The target is the type II secretion system protein GspE N-terminal domain-containing protein, from bacteria.

Target sequence: MKKSASKNSKEPKQSGDSSENKTLLGQILVELGYITIYQLDEALQIQREDNAKGLEQKALGQILLELGYCGPNQLIRGIQVQSEYRKVAPSED

Starting antibody Fv, numbered sequentially along each chain: VH: QVQLQQSGPRLVRPSQTLSLTCAISGDSISTRNLPWNWIRQSPSRGLEWLGYTLYYKGFHNDYAVSVKSRITVNPDTSRNQFTLQLNSVTPEDTALYYCARDGGDNTLGYWGQGTLVTVSS VL: QSALTQPASVSGSPGQSITISCTGTSSDVRDYADISWYQQHPDKAPKVLLYWDSYRPSGVSSRFSGSKSGNTASLTISGLQAEDQADYHCSSKGEGARYVFGGGTKLTVL

Predicted structure:
Amino acid sequence: MKKSASKNSKEPKQSGDSSENKTLLGQILVELGYITIYQLDEALQIQREDNAKGLEQKALGQILLELGYCGPNQLIRGIQVQSEYRKVAPSED
Amino acid sequence: QVQLQQSGPRLVRPSQTLSLTCAISGDSISTRNLPWNWIRQSPSRGLEWLGYTLYYKGFHNDYAVSVKSRITVNPDTSRNQFTLQLNSVTPEDTALYYCARDGGDNTLGYWGQGTLVTVSS
Amino acid sequence: QSALTQPASVSGSPGQSITISCTGTSSDVRDYADISWYQQHPDKAPKVLLYWDSYRPSGVSSRFSGSKSGNTASLTISGLQAEDQADYHCSSKGEGARYVFGGGTKLTVL
């Protein structure tokens, strides 16, 4: 289940889901300016098509790298930001 | 093999509109998610990305903040080309203008031959 | 505005090695950026020399190598040849922008 729910006027750090659509790697990469929303949509479509065909489903980051839409350092940054959102937004104690 | 051929006037007067064309052969402007860029080069600013058009369920454009209010990039599928239109030019827009396509690895892999545009009275 | 700073010129003699620097913020260079290098001979368009900091496209001489340390990316050219005399540009995919370039470096081979 993806998470989070909120969209904001200036800074892109939203979260999810409840927990947070802002923990989604693709959206983080778009917000960082590393890929366009159109590149993300294509990569997600490829992922869905592979799943529908019963193929082994590749992670979104792997698809983006294979398409050449982002480089390895940019992908690492997106993953790091994703990890920090998950740490900062534990609903609660 | 992808080739980009530029054309357009080389002298433009201040306050007028600079218009350049980039004709594409060996590929289609409608290749999905493939940005077609305009870049310029001057001694004072070096290489400067200006903007692109790309096709993905329609054409979408993005422009550098420095020229965003004055620039338009127009794709033309019937002629397989795209144009740069830069309005209200000043002598600071004097530069060597290039069109370029992404190479598929976050680099600009294919370039036109360049068009030196002088903006002066 | 050049987010990446390069020396305006460098020079070297045939057979020597030289290094061209490209310095920016940590976000543009050190931490998460993929740096590319372009070679540009007079009256020609730039050509990709390196991408992803240090990868060479097919057909680029192994005399060209790239590295990063701190906020500085470096292009090293070993065994300088007369044909290496050209302008060299670094670039990165900056936050919110598609391409950010350095100011360029003119290499003279003496």

All structures and binding changes here are computed predictions, not measurements.

## Mutant 1: VH Asn33→Gln + VL Asp34→Ser

VH Asn33 hydrogen-bonds to the target's Glu42 and Tyr38 backbone, and lies against Tyr38, Gln39 and Tyr69. VL Asp34 hydrogen-bonds to target Gly71 and Asn73. With both mutations, the complex is predicted to form less readily. No reliable pose emerges, and this pair alone cannot show which change is responsible.

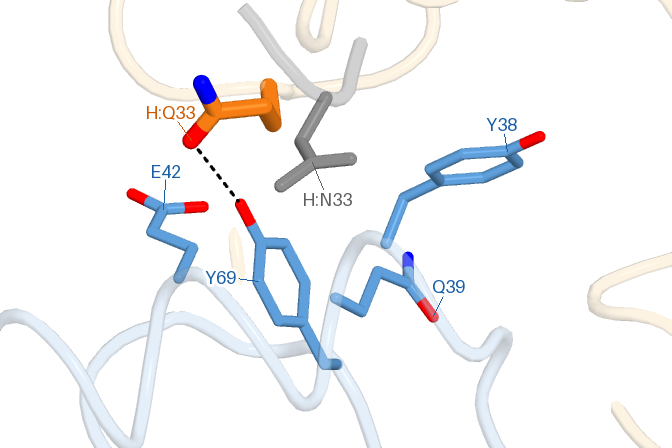
VH Asn33→Gln, with the old side chain gray, the new one orange, and target Tyr38, Gln39, Glu42 and Tyr69 blue. Throughout, dashed lines are the polar contacts of just the one model drawn; a bond that most other predictions lack is treated as absent in the text.

## Mutant 2: VH Asn33→Leu

Leucine is similar in size but lacks the amide that bonds to target Tyr38 and Glu42. With it introduced, predicted affinity holds steady. The binder shifts, and leucine rests against target Tyr38, Glu42 and Tyr69, so packing may offset the lost hydrogen bonds. The starting design stays.

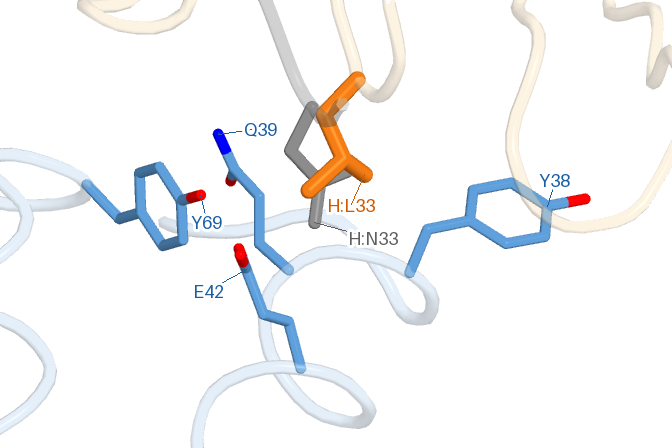
VH Asn33→Leu beside target Tyr38, Gln39, Glu42 and Tyr69.

## Mutant 3: VH Asn33→Tyr

The same hydrogen-bonding asparagine now becomes a bulky aromatic. The takeaway: predicted binding is about the same. The pose shifts, tyrosine touches only target Glu42, and VH Arg32 loses its salt bridge to that residue. A new backbone hydrogen bond between VL Gly96 and target Gly33 may compensate. The mutation is not kept.

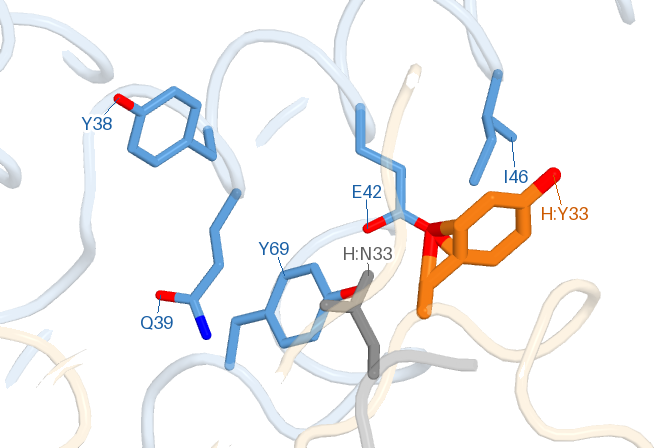
VH Asn33→Tyr with target Tyr38, Gln39, Glu42, Ile46 and Tyr69.

## Mutant 4: VL Trp52→Tyr

This CDR-L2 tryptophan covers target Gly71 and Pro72, where a loop enters a helix. With tyrosine, the direction of predicted binding is upward. The smaller ring touches the same two residues and may fit this corner more comfortably, though the contacts alone don't explain the gain. This becomes the best design so far.

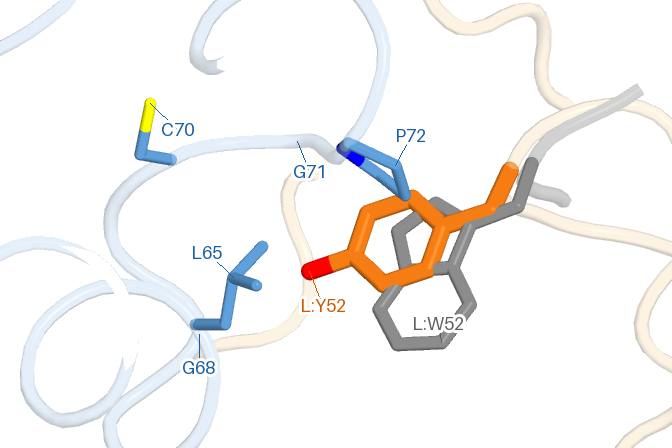
VL Trp52→Tyr near target Cys70, Gly71 and Pro72.

## Mutant 5: VH Asn33→Tyr on the new background

With VL Tyr52 in place, VH Asn33 still bonds to the target's Glu42 and Tyr38 backbone. I'd flag tyrosine here as likely looser, by prediction, than the best design so far. There is no dependable structure to say why, but a mutation tolerated in one background need not be tolerated in another.

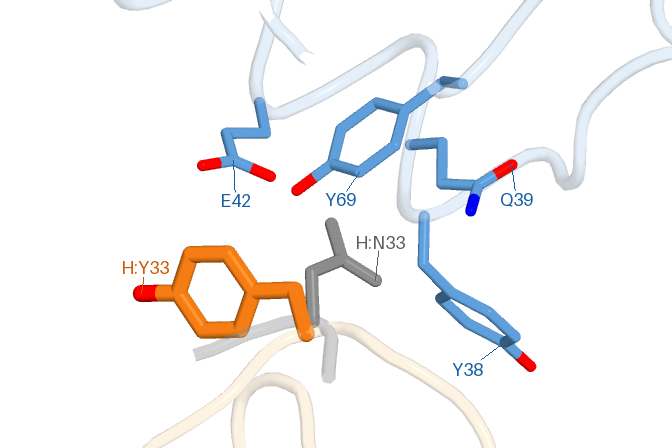
VH Asn33→Tyr alongside target Tyr38, Gln39, Glu42 and Tyr69.

## Mutant 6: VH Tyr56→Phe + VL Lys93→Ser

VH Tyr56, in CDR-H2, lies along the target helix at Tyr38, Asp41 and Glu42, hydrogen-bonding to Asp41 and the Glu42 backbone. VL Lys93 only grazes target Gln74. The mutant is predicted to hold the target far less firmly. Losing the tyrosine hydroxyl is a plausible cause, but the pose is uncertain and the two mutations are not separated.

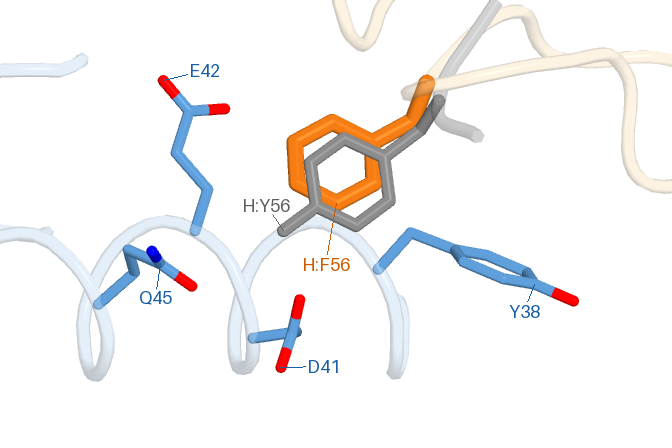
VH Tyr56→Phe with target Tyr38, Asp41, Glu42 and Gln45.

## Mutant 7: VH Lys57→Arg + VH His60→Met

VH Lys57 forms a salt bridge with target Asp41, while VH His60 touches and hydrogen-bonds to target Tyr38. Upon mutating both, the modelled complex forms much less readily, with no trustworthy pose. Arginine keeps the charge but alters its geometry, and methionine lacks histidine's polar ring, so either could contribute.

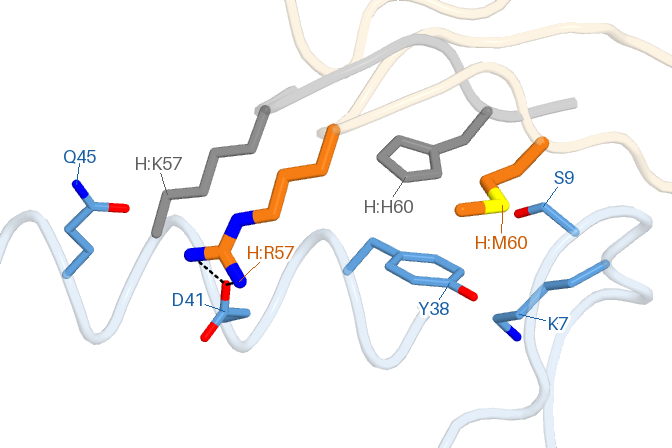
VH Lys57→Arg + VH His60→Met with target Tyr38, Asp41 and Gln45.

## Mutant 8: VL Glu95→Lys

This CDR-L3 glutamate skims target Leu32 and Gly33. With its charge reversed, predicted affinity falls. Lysine only brushes target Glu31 and Gly33. Elsewhere, VH Tyr56 gains a hydrogen bond to target Gln45, but VH Arg32 loses its packing and salt bridge with target Glu42, which may matter more.

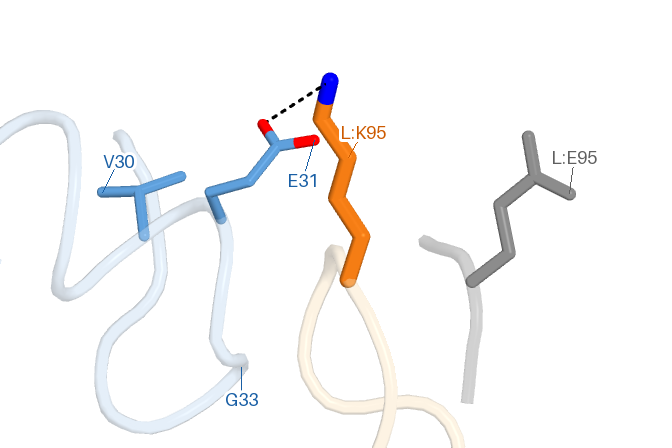
VL Glu95→Lys near target Val30, Glu31 and Gly33, with the old binder overlaid on the new pose.

## Mutant 9: VL Asp34→Ser

In the best design so far, this CDR-L1 aspartate contacts target Gly71 and hydrogen-bonds to target Asn73. The upshot for serine: predicted binding holds steady. It touches target Gln74, and new hydrogen bonds from VH Asn106 and VL Tyr52 to the target backbone at Tyr69 and Gly68 may balance the loss. This hints that mutant 1 suffers from VH Gln33 or from the combination, although the backgrounds differ. Aspartate stays.

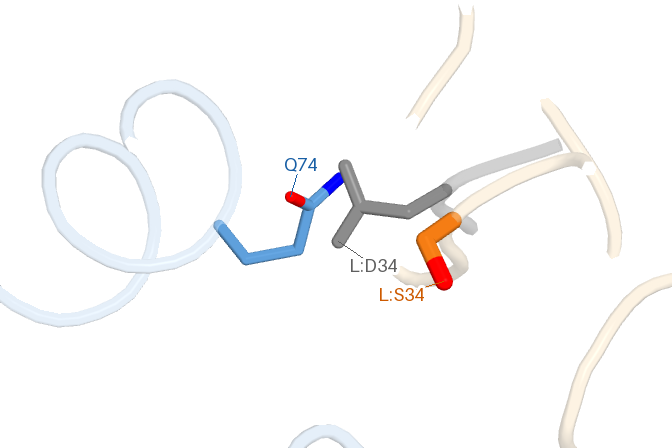
VL Asp34→Ser by target Gln74, with the old binder overlaid on the new pose.

## Mutant 10: VH Asp105→Arg

This CDR-H3 aspartate hardly reaches Gly68 in a target loop. With arginine, predicted binding moves upward. Its backbone now hydrogen-bonds to the backbone of target Gly68, and VH Tyr56 adds a bond to target Gln45. No new salt bridge appears, so the benefit may come from how the loop sits. The mutation is carried forward with VL Tyr52.

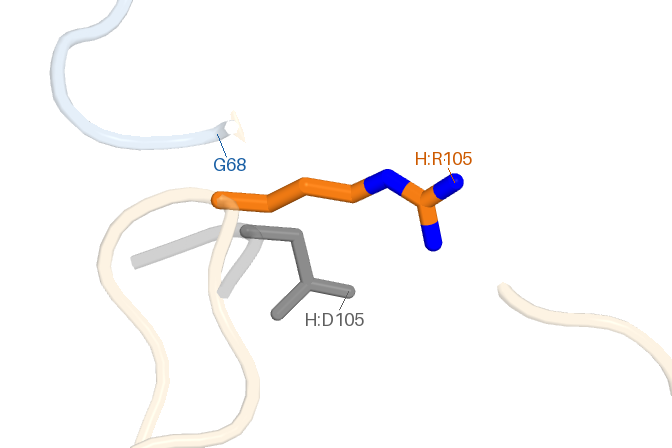
VH Asp105→Arg next to target Gly68.

## Mutant 11: VH Tyr56→Glu

The tyrosine now hydrogen-bonds to the target's Asp41, Gln45 and Glu42 backbone, while packing along that helix. The prediction flags glutamate as far looser than the best design so far. It still touches target Tyr38 but loses those bonds and puts a negative charge near target Asp41. The salt bridges from VH Arg32 and VH Lys57 also vanish. Repulsion probably compounds the loss of the ring and hydroxyl.

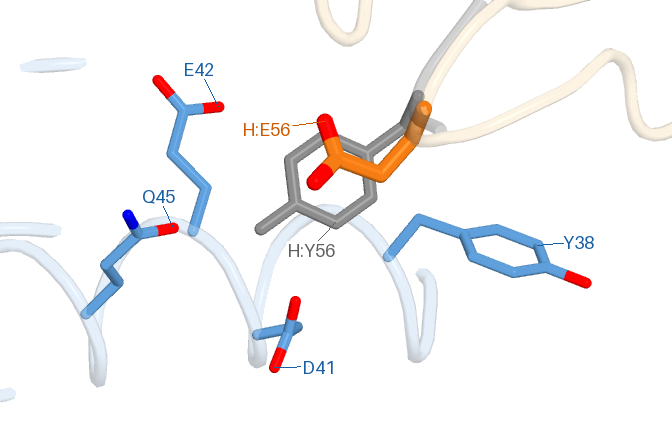
VH Tyr56→Glu with target Tyr38, Asp41, Glu42 and Gln45.

## Mutant 12: VH Tyr56→Asn + VL Tyr52→Ala

Two rings are replaced: VH Tyr56 on the target's acidic helix, and VL Tyr52, which spans target Cys70, Gly71 and Pro72 and bonds to the Cys70 backbone. The binder is expected to grip the target far less firmly. No pose is reliable, but the shorter side chains probably give up packing at one or both sites.

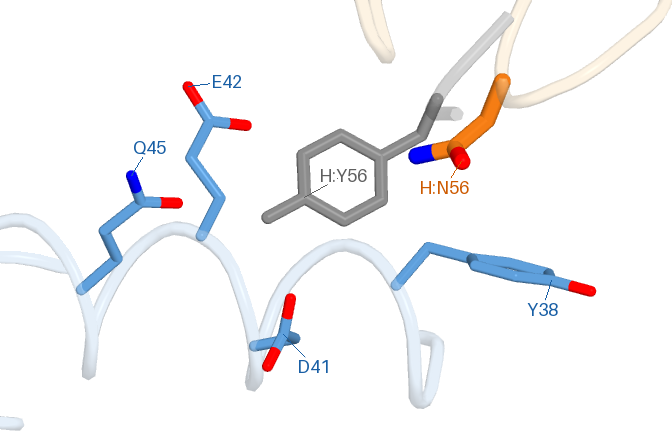
VH Tyr56→Asn with target Tyr38, Asp41, Glu42 and Gln45.

## Mutant 13: VL Tyr52→Leu + VL Glu95→Thr

VL Tyr52 covers target Cys70 through Pro72, while VL Glu95 has only glancing contact with target Leu32 and Gly33. After both mutations, the complex is predicted to form less readily. Leucine retains only target Pro72, and threonine just skims target Glu31 and Gly33. The lost ring packing and hydrogen bond are a likely cause, though threonine may share responsibility.

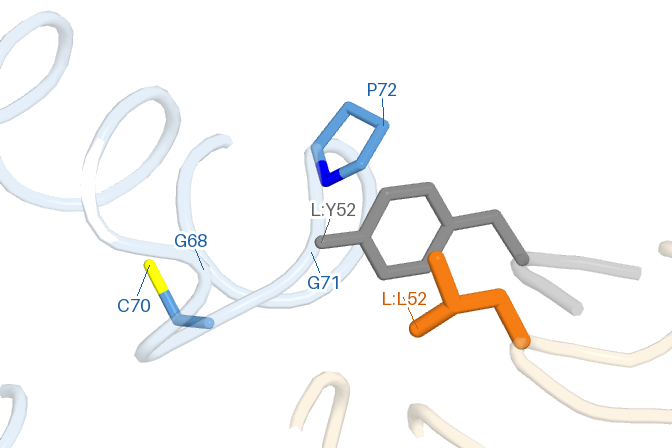
VL Tyr52→Leu near target Gly68, Cys70, Gly71 and Pro72.

## Mutant 14: VL Val29→Gln + VL Asp53→Asn

VL Val29 grazes target Arg77, and VL Asp53 hydrogen-bonds to target Asn73. With the two amides introduced, predicted affinity rises. Glutamine makes no consistent target contact and asparagine only brushes target Asn73, so the contacts don't account for the gain. Neither mutation can be credited alone, and both join the best design so far.

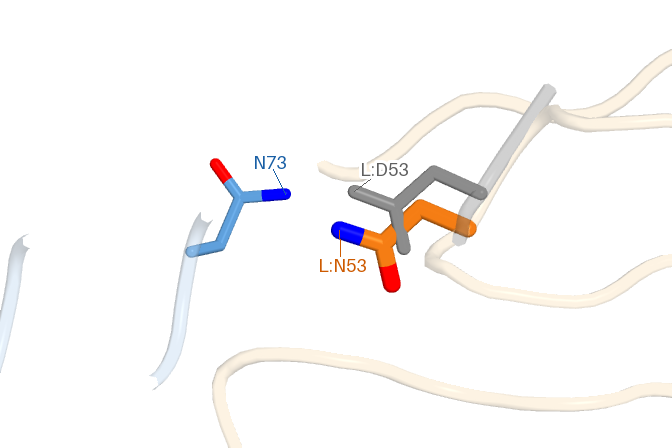
VL Asp53→Asn beside target Asn73.

## Mutant 15: VL Ala97→Gln

This CDR-L3 alanine rests against target Ile35. The takeaway for glutamine: predicted binding deteriorates. It hydrogen-bonds to the target's Tyr34 backbone and touches Thr36, but leaves Ile35. VH Tyr56 also loses its bond to the target Glu42 backbone. The new contacts apparently don't repay those losses.

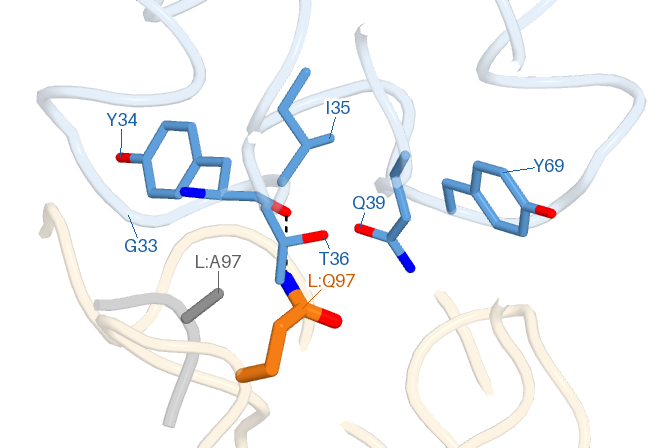
VL Ala97→Gln with target Gly33, Tyr34, Ile35 and Thr36.

## Mutant 16: VL Ala97→Asn

A shorter amide now replaces the methyl group touching target Ile35. The binder is predicted to hold the target less firmly. Asparagine hydrogen-bonds to target Gln39 but, like glutamine, gives up target Ile35 and costs VL Asp34 its packing against target Gln74. A small nonpolar contact seems to suit this spot better than an extra hydrogen bond.

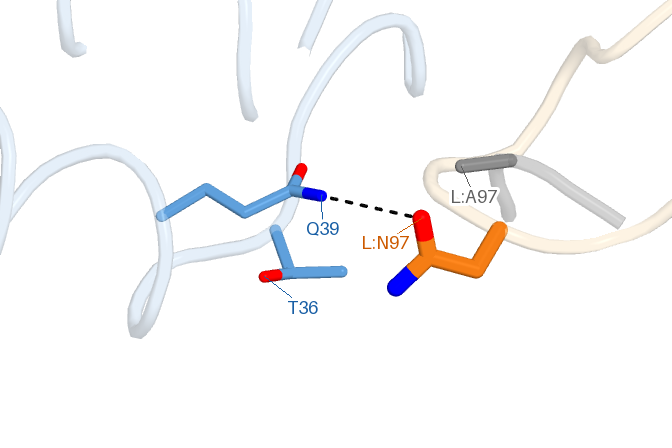
VL Ala97→Asn near target Thr36 and Gln39, with the old binder overlaid on the new pose.

## What this target wants

The best design overall is mutant 14, carrying VH Asp105→Arg + VL Val29→Gln + VL Trp52→Tyr + VL Asp53→Asn. It is predicted to bind far better than the start, with moderate confidence in the modelled interface.

Final sequence: VH: QVQLQQSGPRLVRPSQTLSLTCAISGDSISTRNLPWNWIRQSPSRGLEWLGYTLYYKGFHNDYAVSVKSRITVNPDTSRNQFTLQLNSVTPEDTALYYCARDGGRNTLGYWGQGTLVTVSS VL: QSALTQPASVSGSPGQSITISCTGTSSDQRDYADISWYQQHPDKAPKVLLYYNSYRPSGVSSRFSGSKSGNTASLTISGLQAEDQADYHCSSKGEGARYVFGGGTKLTVL

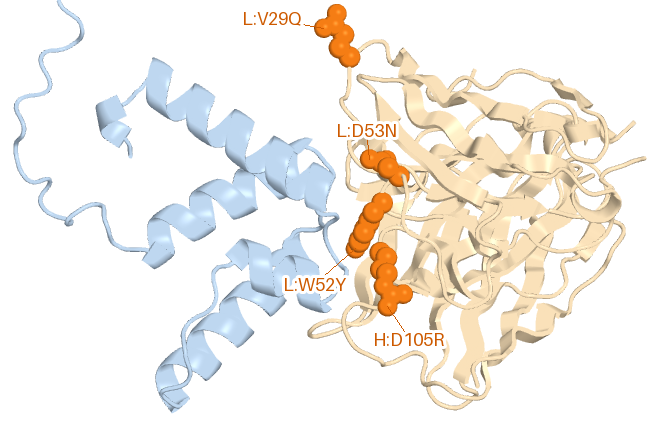
The final complex, with the target pale blue, the binder pale orange, and side chains that differ from the start as orange spheres.

On the target helix bearing Tyr38, Asp41 and Glu42, the predictions favor a ring with a hydroxyl, VH Tyr56, flanked by positive charges at VH Arg32 and VH Lys57. VH His60 and VH Asn33 add hydrogen bonds, although the latter tolerates some replacements in the starting background.

Along target Gly68 to Gln74, they favor tyrosine over tryptophan at VL 52 and arginine over aspartate at VH 105. A small polar residue suits VL 34, where aspartate and serine do about equally well. VL Gln29 and VL Asn53 are favored as a pair, and target Ile35 is best matched by VL Ala97 among the residues tried.

The predictions argue against negative charge near target Asp41, lysine at VL 95 and amides at VL 97. The largest predicted losses come in mutants that replace VH Tyr56, or VH Lys57 and VH His60 together, so that CDR-H2 cluster is the first thing to preserve.